# Fitting a nanobody to a ketosteroid isomerase-like protein

A tryptophan on one helix of an Actinomycetes ketosteroid isomerase-like protein offers its broad ring to a nanobody, with charged residues on either side. This site is the target for a ranked series of variants. All structures and outcomes here are computed predictions, plausible but untested by experiment.

Target sequence: MSGGIEAVADRFFAAVSTGDVETLEAIYRDDVAVWHNYDDVSQSKAESIRLLGWLTRKVGPLNYVEVRRLVLADGFIQQHVVEVAAAAGDPIRMPAMLRVYCDAEQVSRIEEYVDPTPINSLIPAT

Starting nanobody: QVQLQESGGGLVQAGGSLRLSCTTSGFTRSGGELSWFRQAPGEEREFVGAIFSPGVFLDYADSVKGRFTISRDNAKNTFYLQMNSLKTEDTAVYYCARDDEDSTGIDYLVWGQGTQVTVSS

Here is the predicted structure of the unmutated complex.
Amino acid sequence: MSGGIEAVADRFFAAVSTGDVETLEAIYRDDVAVWHNYDDVSQSKAESIRLLGWLTRKVGPLNYVEVRRLVLADGFIQQHVVEVAAAAGDPIRMPAMLRVYCDAEQVSRIEEYVDPTPINSLIPAT
Amino acid sequence: QVQLQESGGGLVQAGGSLRLSCTTSGFTRSGGELSWFRQAPGEEREFVGAIFSPGVFLDYADSVKGRFTISRDNAKNTFYLQMNSLKTEDTAVYYCARDDEDSTGIDYLVWGQGTQVTVSS
């Protein structure tokens, strides 16, 4: 089984879910690049960790459901739905797809395809 | 060597508008967190607002929500604070800041020199 890559994937999404900075610092290579389809700029390690920490503080945990993962020699592809609790009504749902480059220990690149617009309804500014 | 420079401050009557600019240089990346702070005489520097992940997420202090808007122009290495419906309480030195590319510590922001905004009644 591809337990090393599966273990890195599980650790990674658990850490992102709660904004676990210490785990993210260990999982990310120092030269990691985190790219999203909605901008032209890849984030550095520090930029990604700061954003994820801020985001989870603002909206709470990011819950991953409907997960489908394909393990590759150099990482994995994952489709999932990001669910975030709302103060009232049904959770906000954001379908996403990621290509993650990693070995059995660390992540070196992320390419994420998502529409983040729904999450803005949960940020209590504006 | 990295630098941030504010411009566009000045004197304006209450109810008026100003646009502040922050021009950055010496950075190799566009930055993940671009922010504005202000400091009135005798007070601590306070957060005004920030823009994260090239314009995707915005955060503002309650005191300025609905009146102030942050935007950026990566082609010009510049980001802006549009201030509308100004109040005398908005009088302060305004500072722009952005994340340091190499810092992982608590003091991860690089600061500009400040520009004075004075709102007269």

Numbering is sequential along each chain, not by an antibody scheme. Each trial makes replacements in the current lead, the best binder so far.

## The CDR1 and CDR2 loops

The first trial changes glycine 31 to serine in CDR1 and proline 54 to serine in CDR2. The glycine grazes target Glu47, and the proline rests on target Asp39. Predicted binding comes out far stronger than for the start, and this becomes the current lead. Ser31 hydrogen-bonds to target Glu47, Ser54 makes only light contact, and binder Ser53 gains a hydrogen bond to target Gln43. The added polar contacts probably help.

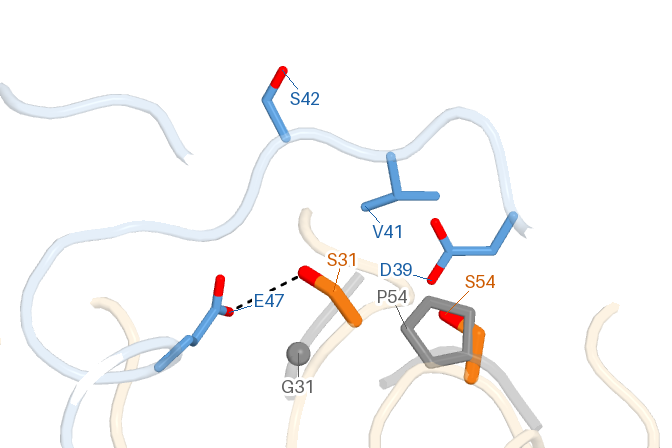
Glycine 31 to serine and proline 54 to serine, old side chains gray and new ones orange, with target Asp39, Val41, Ser42 and Glu47 in blue. Each close-up shows one of several predicted models, with close polar atoms joined by dashes; a bond that most other predictions lack is treated as absent in the text.

Next come aspartate 59 to tyrosine and, in CDR3, aspartate 107 to glutamine. Asp59 hydrogen-bonds to target Trp54 and forms a salt bridge with target Lys58; Asp107 has no steady partner. The predicted verdict is a greatly impaired binder. Tyr59 still reaches both residues, but the nanobody shifts and its Arg29 and Ser31 lose their bonds to target Glu47. A bulky, neutral ring may be a poor substitute for the carboxylate.

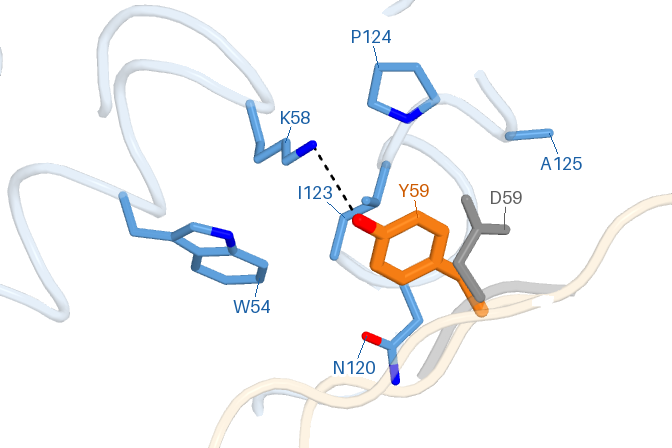
Aspartate 59 to tyrosine near target Trp54, Lys58 and Ile123, with the old binder laid onto the new pose.

## The middle of CDR3

Glycine 105 to tyrosine replaces a residue with no steady target contact. Predicted binding improves, and the replacement is carried forward. Tyr105 only brushes target Ala46, while binder Glu33 now lies against target Arg50. So light a touch hardly explains the gain, which may come from a change in loop shape.

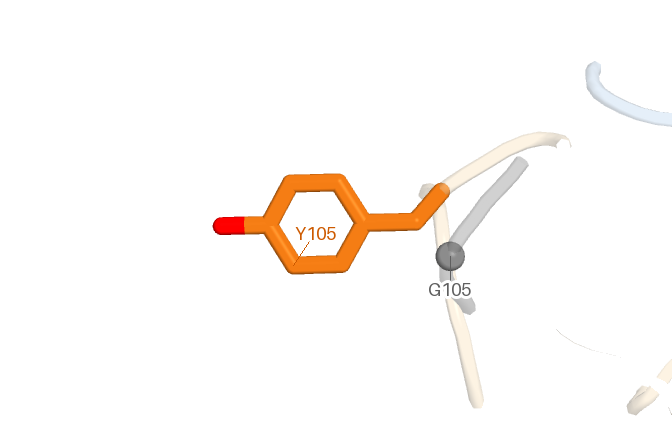
Glycine 105 to tyrosine, with no target residue close enough to draw.

## Along the tryptophan's helix

Glutamate 33 to tyrosine, in CDR1, is paired with phenylalanine 57 to serine, in CDR2. Glu33 forms a salt bridge with target Arg50, and Phe57 nestles among target Leu51, Trp54, Ile119, Asn120 and Ile123. The variant loses much of its predicted affinity and cannot be placed reliably. Removing both a charge pair and a large hydrophobic contact is the likely cause.

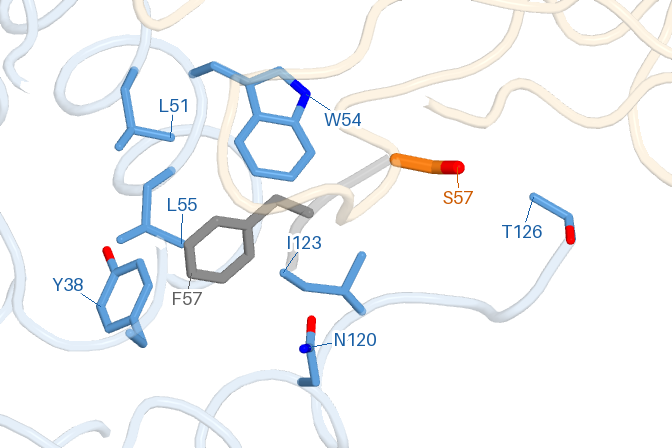
Phenylalanine 57 to serine, laid onto the earlier pose, with target Leu51, Trp54 and Ile123.

Another trial combines arginine 29 to asparagine, phenylalanine 52 to leucine and serine 53 to arginine. In CDR1, Arg29 bonds to target Ser44 and Glu47; in CDR2, Phe52 contacts target Leu51 and Trp54, and Ser53 meets target Tyr38. Computed binding comes out far weaker than for the current lead. No dependable pose emerges, so lost contacts cannot be told apart from crowding by the new arginine.

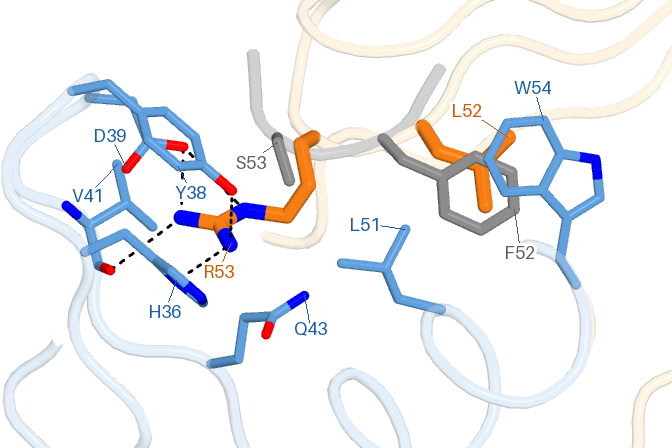
Serine 53 to arginine and phenylalanine 52 to leucine, with target Tyr38, Asp39, Leu51 and Trp54.

Glutamate 33 to tyrosine returns with threonine 104 to arginine, in CDR3. The old residues touch target Arg50 and Asp30, respectively. The prediction is a severely impaired binder. Tyr33 lies against target Arg50 but cannot pair with its charge, and Arg104 only skims target Glu25, Asp30 and Lys45. Either replacement could be responsible.

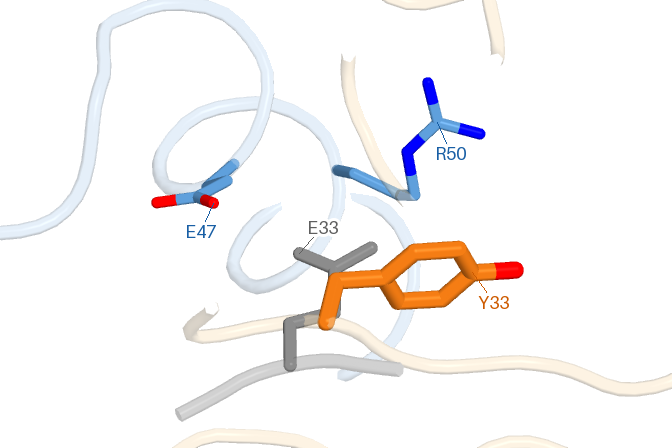
Glutamate 33 to tyrosine, with target Glu47 and Arg50.

Glutamate 33 to arginine is then tried with isoleucine 106 to valine. Both old residues engage target Arg50, Ile106 through its backbone, while its side chain covers target Ala46 and Ile49. Modelled binding weakens. Neither new residue holds a steady contact. Turning a partner of target Arg50 positive plausibly loosens this region, though the effect is not isolated.

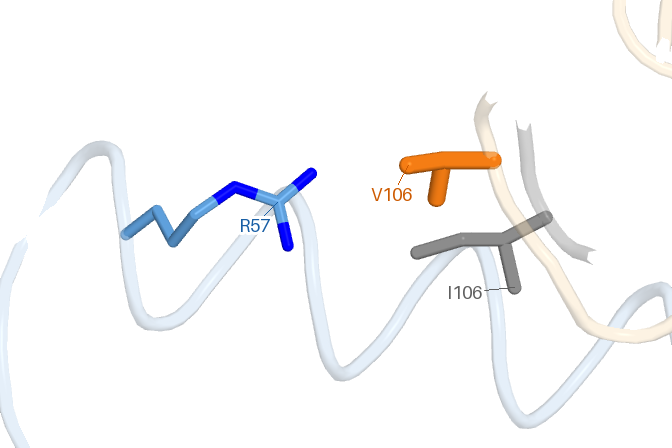
Isoleucine 106 to valine and target Arg57, with the old binder laid onto the new pose.

## The target loop before the helix

Serine 31 to histidine, serine 54 to arginine and valine 56 to serine are made together. The two original serines hydrogen-bond to target Glu47 and Asp39, respectively, and Val56 sits against target Tyr38 and Pro116. Predicted affinity drops sharply. Arg54 bonds to the backbone of target Asp39, but Ser56 no longer reaches the proline, and target Glu47 loses its bonds to binder positions 29 and 31. These losses probably outweigh the gain.

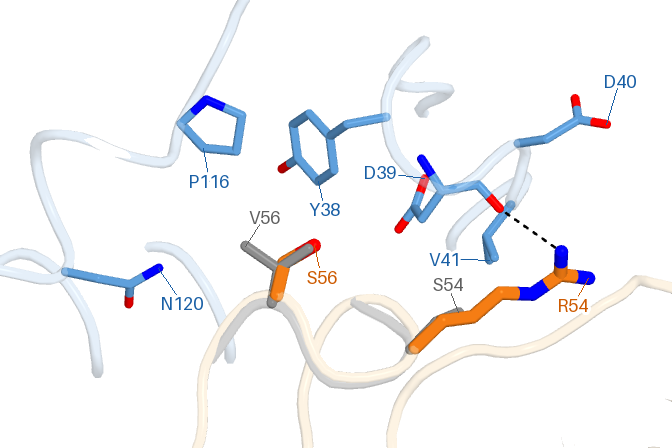
Valine 56 to serine and serine 54 to arginine, with target Tyr38, Asp39, Val41 and Pro116.

Serine 30 to proline and leucine 58 to threonine alter two peripheral residues: Ser30 grazes target Val41 and Ser42, and Leu58 grazes target Trp54 and Ile123. Binding is predicted to be weaker than for the current lead. The new residues also touch only lightly, yet the nanobody shifts. Their contacts leave this unexplained, although proline may constrain the CDR1 backbone.

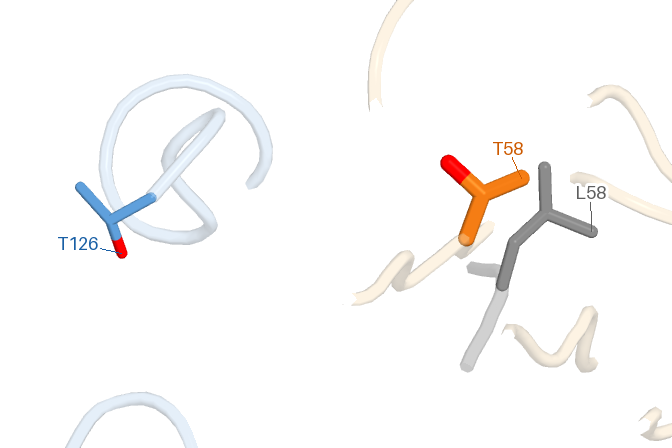
Leucine 58 to threonine, with target Thr126.

## Target Arg50 and its hydrophobic neighbours

The next trial makes serine 54 to histidine, aspartate 99 to arginine and tyrosine 108 to glutamine. Ser54 bonds to target Asp39. In CDR3, Asp99 hydrogen-bonds to target Ser44 and pairs with target Arg50, which Tyr108 brushes. The computed verdict is a much poorer binder. His54 rests on target Asp39 and Val41, Gln108 has no steady partner, and Arg99 lies against target Arg50. Exchanging attraction for repulsion there is a likely contributor.

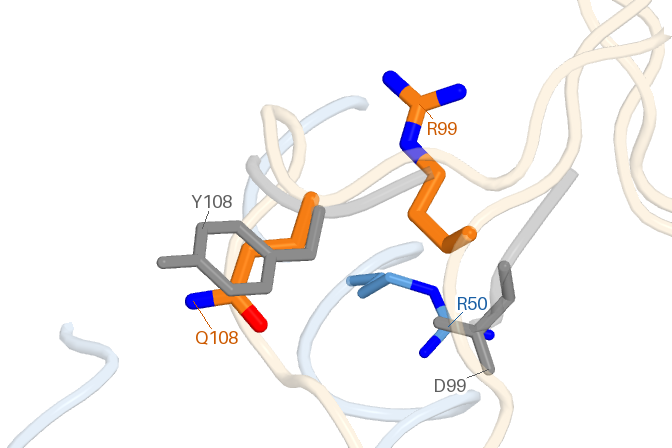
Aspartate 99 to arginine and tyrosine 108 to glutamine near target Arg50, with the old binder laid onto the new pose.

Phenylalanine 52 to valine and valine 56 to leucine resize two hydrophobic residues, the first against target Leu51 and Trp54, the second against target Tyr38 and Pro116. Predicted binding weakens. Leu56 keeps the same partners, whereas Val52 no longer reaches target Leu51, suggesting that it leaves space unfilled.

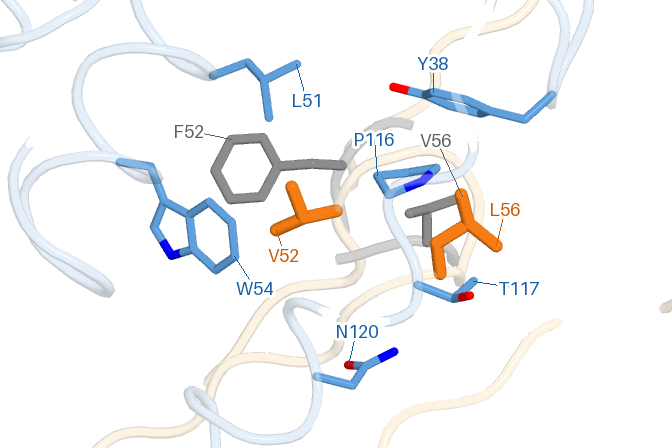
Valine 56 to leucine and phenylalanine 52 to valine, with target Tyr38, Leu51, Trp54 and Pro116.

Serine 30 to aspartate, isoleucine 106 to valine and tyrosine 108 to aspartate follow. Ser30 skims target Val41 and Ser42, Ile106 contacts target Ala46, Ile49 and Arg50, and Tyr108 brushes that arginine. The variant gains predicted affinity and becomes the current lead. Val106 fits against target Ile49 and Arg50 and keeps the backbone hydrogen bond, while both aspartates make only glancing contact. Extra negative charge near target Arg50 may help, but no single replacement can take the credit.

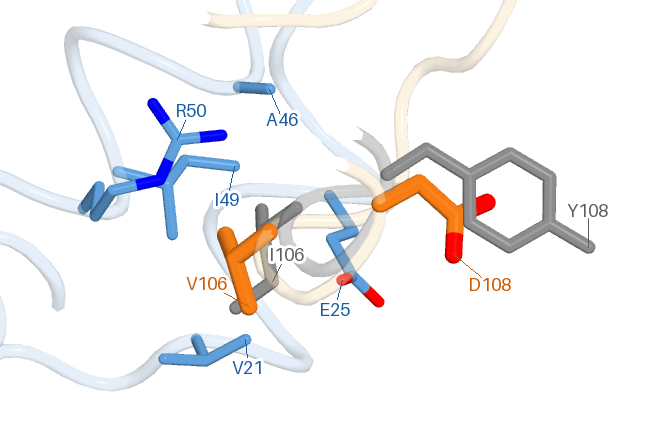
Isoleucine 106 to valine and tyrosine 108 to aspartate, with target Ala46, Ile49 and Arg50.

## The patch between two helices

Phenylalanine 57 to threonine accompanies valine 106 to methionine. Phe57 spans the target helices bearing Trp54 and Ile119, and Val106 contacts target Ile49 and Arg50. Expected binding is far weaker than for the current lead, with no trustworthy pose. Threonine is probably too small and polar for the ring's place, though methionine may contribute.

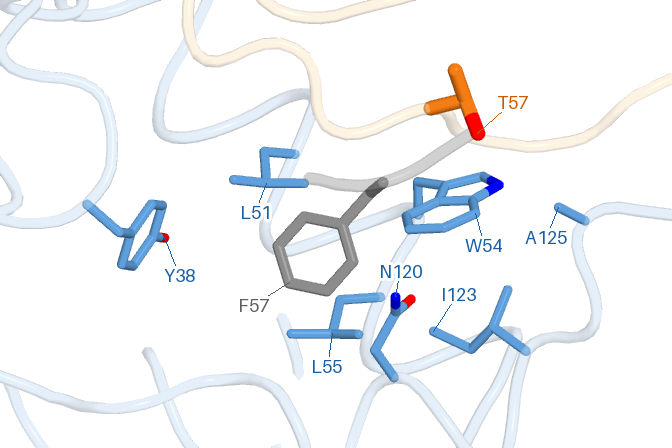
Phenylalanine 57 to threonine, laid onto the earlier pose, with target Leu51, Trp54 and Ile123.

Serine 54 to phenylalanine comes with phenylalanine 57 to leucine. In the current lead, Ser54 just reaches target Asp39 and Val41, while Phe57 covers the hydrophobic patch. The predicted result is a greatly impaired binder. Phe54 makes fuller contact with the serine's neighbours, but Leu57 retains only target Trp54 and Ile119. Hydrophobicity without the ring's size and shape may be insufficient.

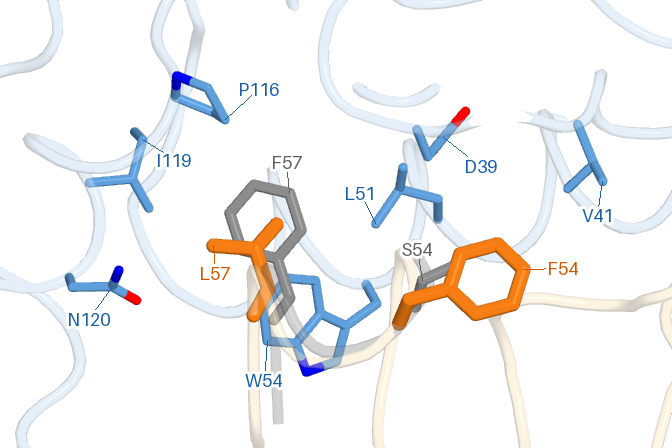
Phenylalanine 57 to leucine and serine 54 to phenylalanine, with target Asp39, Val41, Trp54 and Ile119.

## The polar contacts

Serine 53 to asparagine, serine 54 to glycine and threonine 104 to isoleucine form the next trial. The serines lie lightly around target Asp39, and Thr104 meets target Asp30 and Lys45. Modelled binding weakens greatly. Asn53 still touches lightly, Gly54 loses contact, and Ile104 settles among target Val21, Glu25, Ala46 and Ile49. The nanobody shifts and its Glu33 parts from target Arg50, so the new packing may come at the cost of a salt bridge.

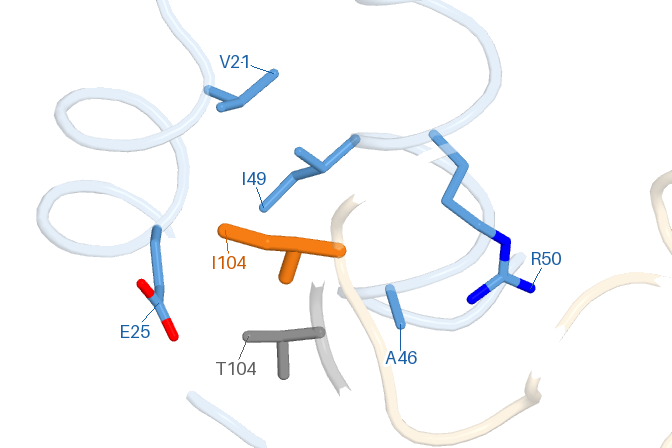
Threonine 104 to isoleucine near target Val21, Glu25, Ala46 and Ile49, with the old binder laid onto the new pose.

Phenylalanine 52 to leucine is now paired with aspartate 99 to tyrosine. Phe52 contacts target Leu51 and Trp54, and Asp99 bonds to target Ser44 and Arg50. The variant loses much of its computed affinity. Leu52 keeps both partners, but Tyr99 merely leans on the arginine, the pose moves, and binder Ser31 loses its hydrogen bond. The missing carboxylate is a plausible cause, though leucine may share the blame.

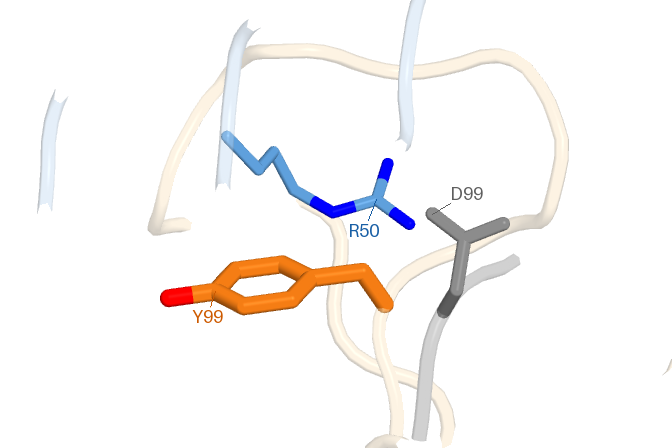
Aspartate 99 to tyrosine near target Arg50, with the old binder laid onto the new pose.

Serine 31 to glycine, made alone, changes a residue that hydrogen-bonds to target Glu47. Predicted binding comes out far weaker than for the current lead. Gly31 only grazes target Val41 and Glu47, and binder Asp99 loses its bond to target Ser44. This isolates the value of the serine, which probably supplies both a well-placed hydroxyl and a less flexible backbone.

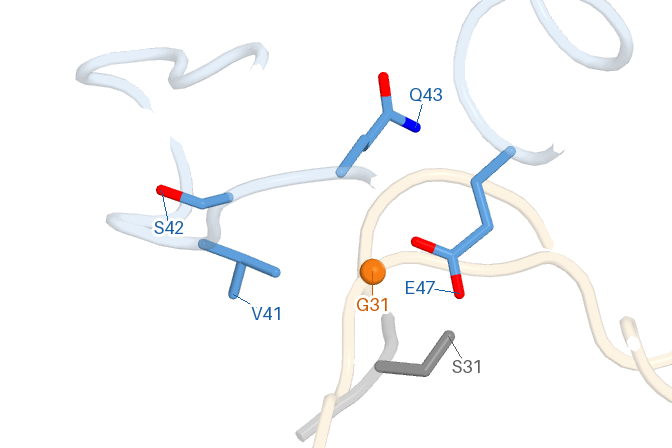
Serine 31 to glycine, with target Val41, Ser42, Gln43 and Glu47.

## The aromatic pair in CDR2

Aspartate 30 to serine joins phenylalanine 52 to valine and phenylalanine 57 to arginine. Binder Asp30 skims target Val41 and Ser42, and both rings press against target Leu51 and Trp54. The predicted verdict is a severely impaired binder, with no reliable placement. Removing both rings while bringing a charge to a hydrophobic patch is the likely reason.

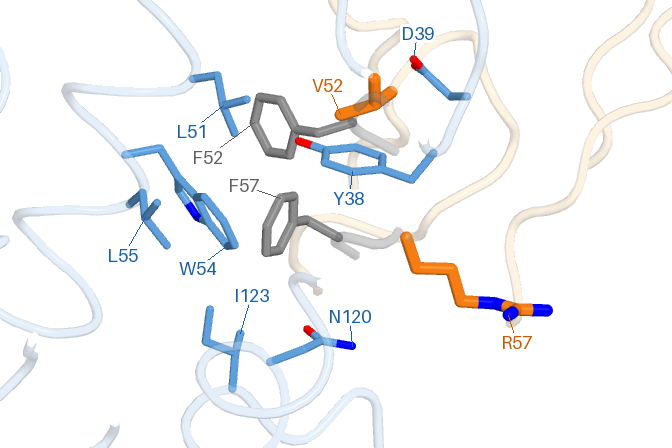
Phenylalanine 57 to arginine and phenylalanine 52 to valine, laid onto the earlier pose, with target Leu51, Trp54 and Ile123.

## The whole interface

The best design overall differs from the start in carrying Asp30, Ser31, Ser54, Tyr105, Val106 and Asp108, and is predicted to bind far more strongly.

Final sequence: QVQLQESGGGLVQAGGSLRLSCTTSGFTRDSGELSWFRQAPGEEREFVGAIFSSGVFLDYADSVKGRFTISRDNAKNTFYLQMNSLKTEDTAVYYCARDDEDSTYVDDLVWGQGTQVTVSS

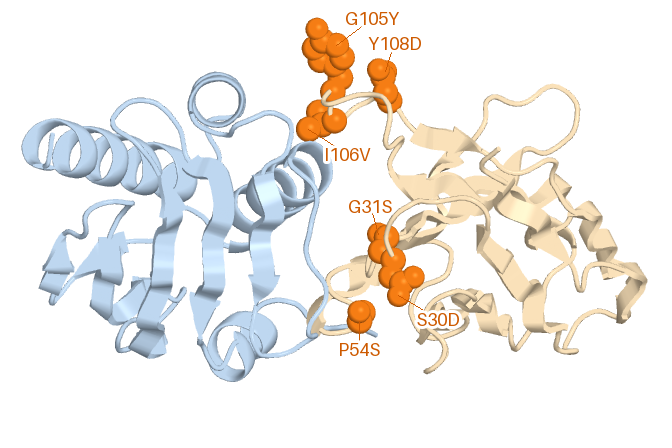
The final complex, target pale blue and binder pale orange, with side chains that differ from the start as orange spheres.

The predictions favor a binder with a hydrophobic centre in CDR2: phenylalanines at 52 and 57 against target Leu51 and Trp54, and a nonpolar residue such as valine at 56 against target Tyr38 and Pro116. Around it, they favor complementary polar groups. Binder Arg29 and Ser31 hold target Glu47, binder Glu33 and Asp99 pair with target Arg50, and binder Asp59 engages target Trp54 and Lys58. In CDR3, the preferred combination has threonine at 104, tyrosine at 105, valine at 106 and aspartate at 108.

The same predictions argue against shrinking the two rings, putting glycine at 31, or replacing the acids at 33, 59 and 99 with aromatic side chains. Positive charge facing target Arg50 is also disfavored. Only positions 31 and 105 are tested alone, so the other preferences are inferred from combined replacements and their modelled contacts.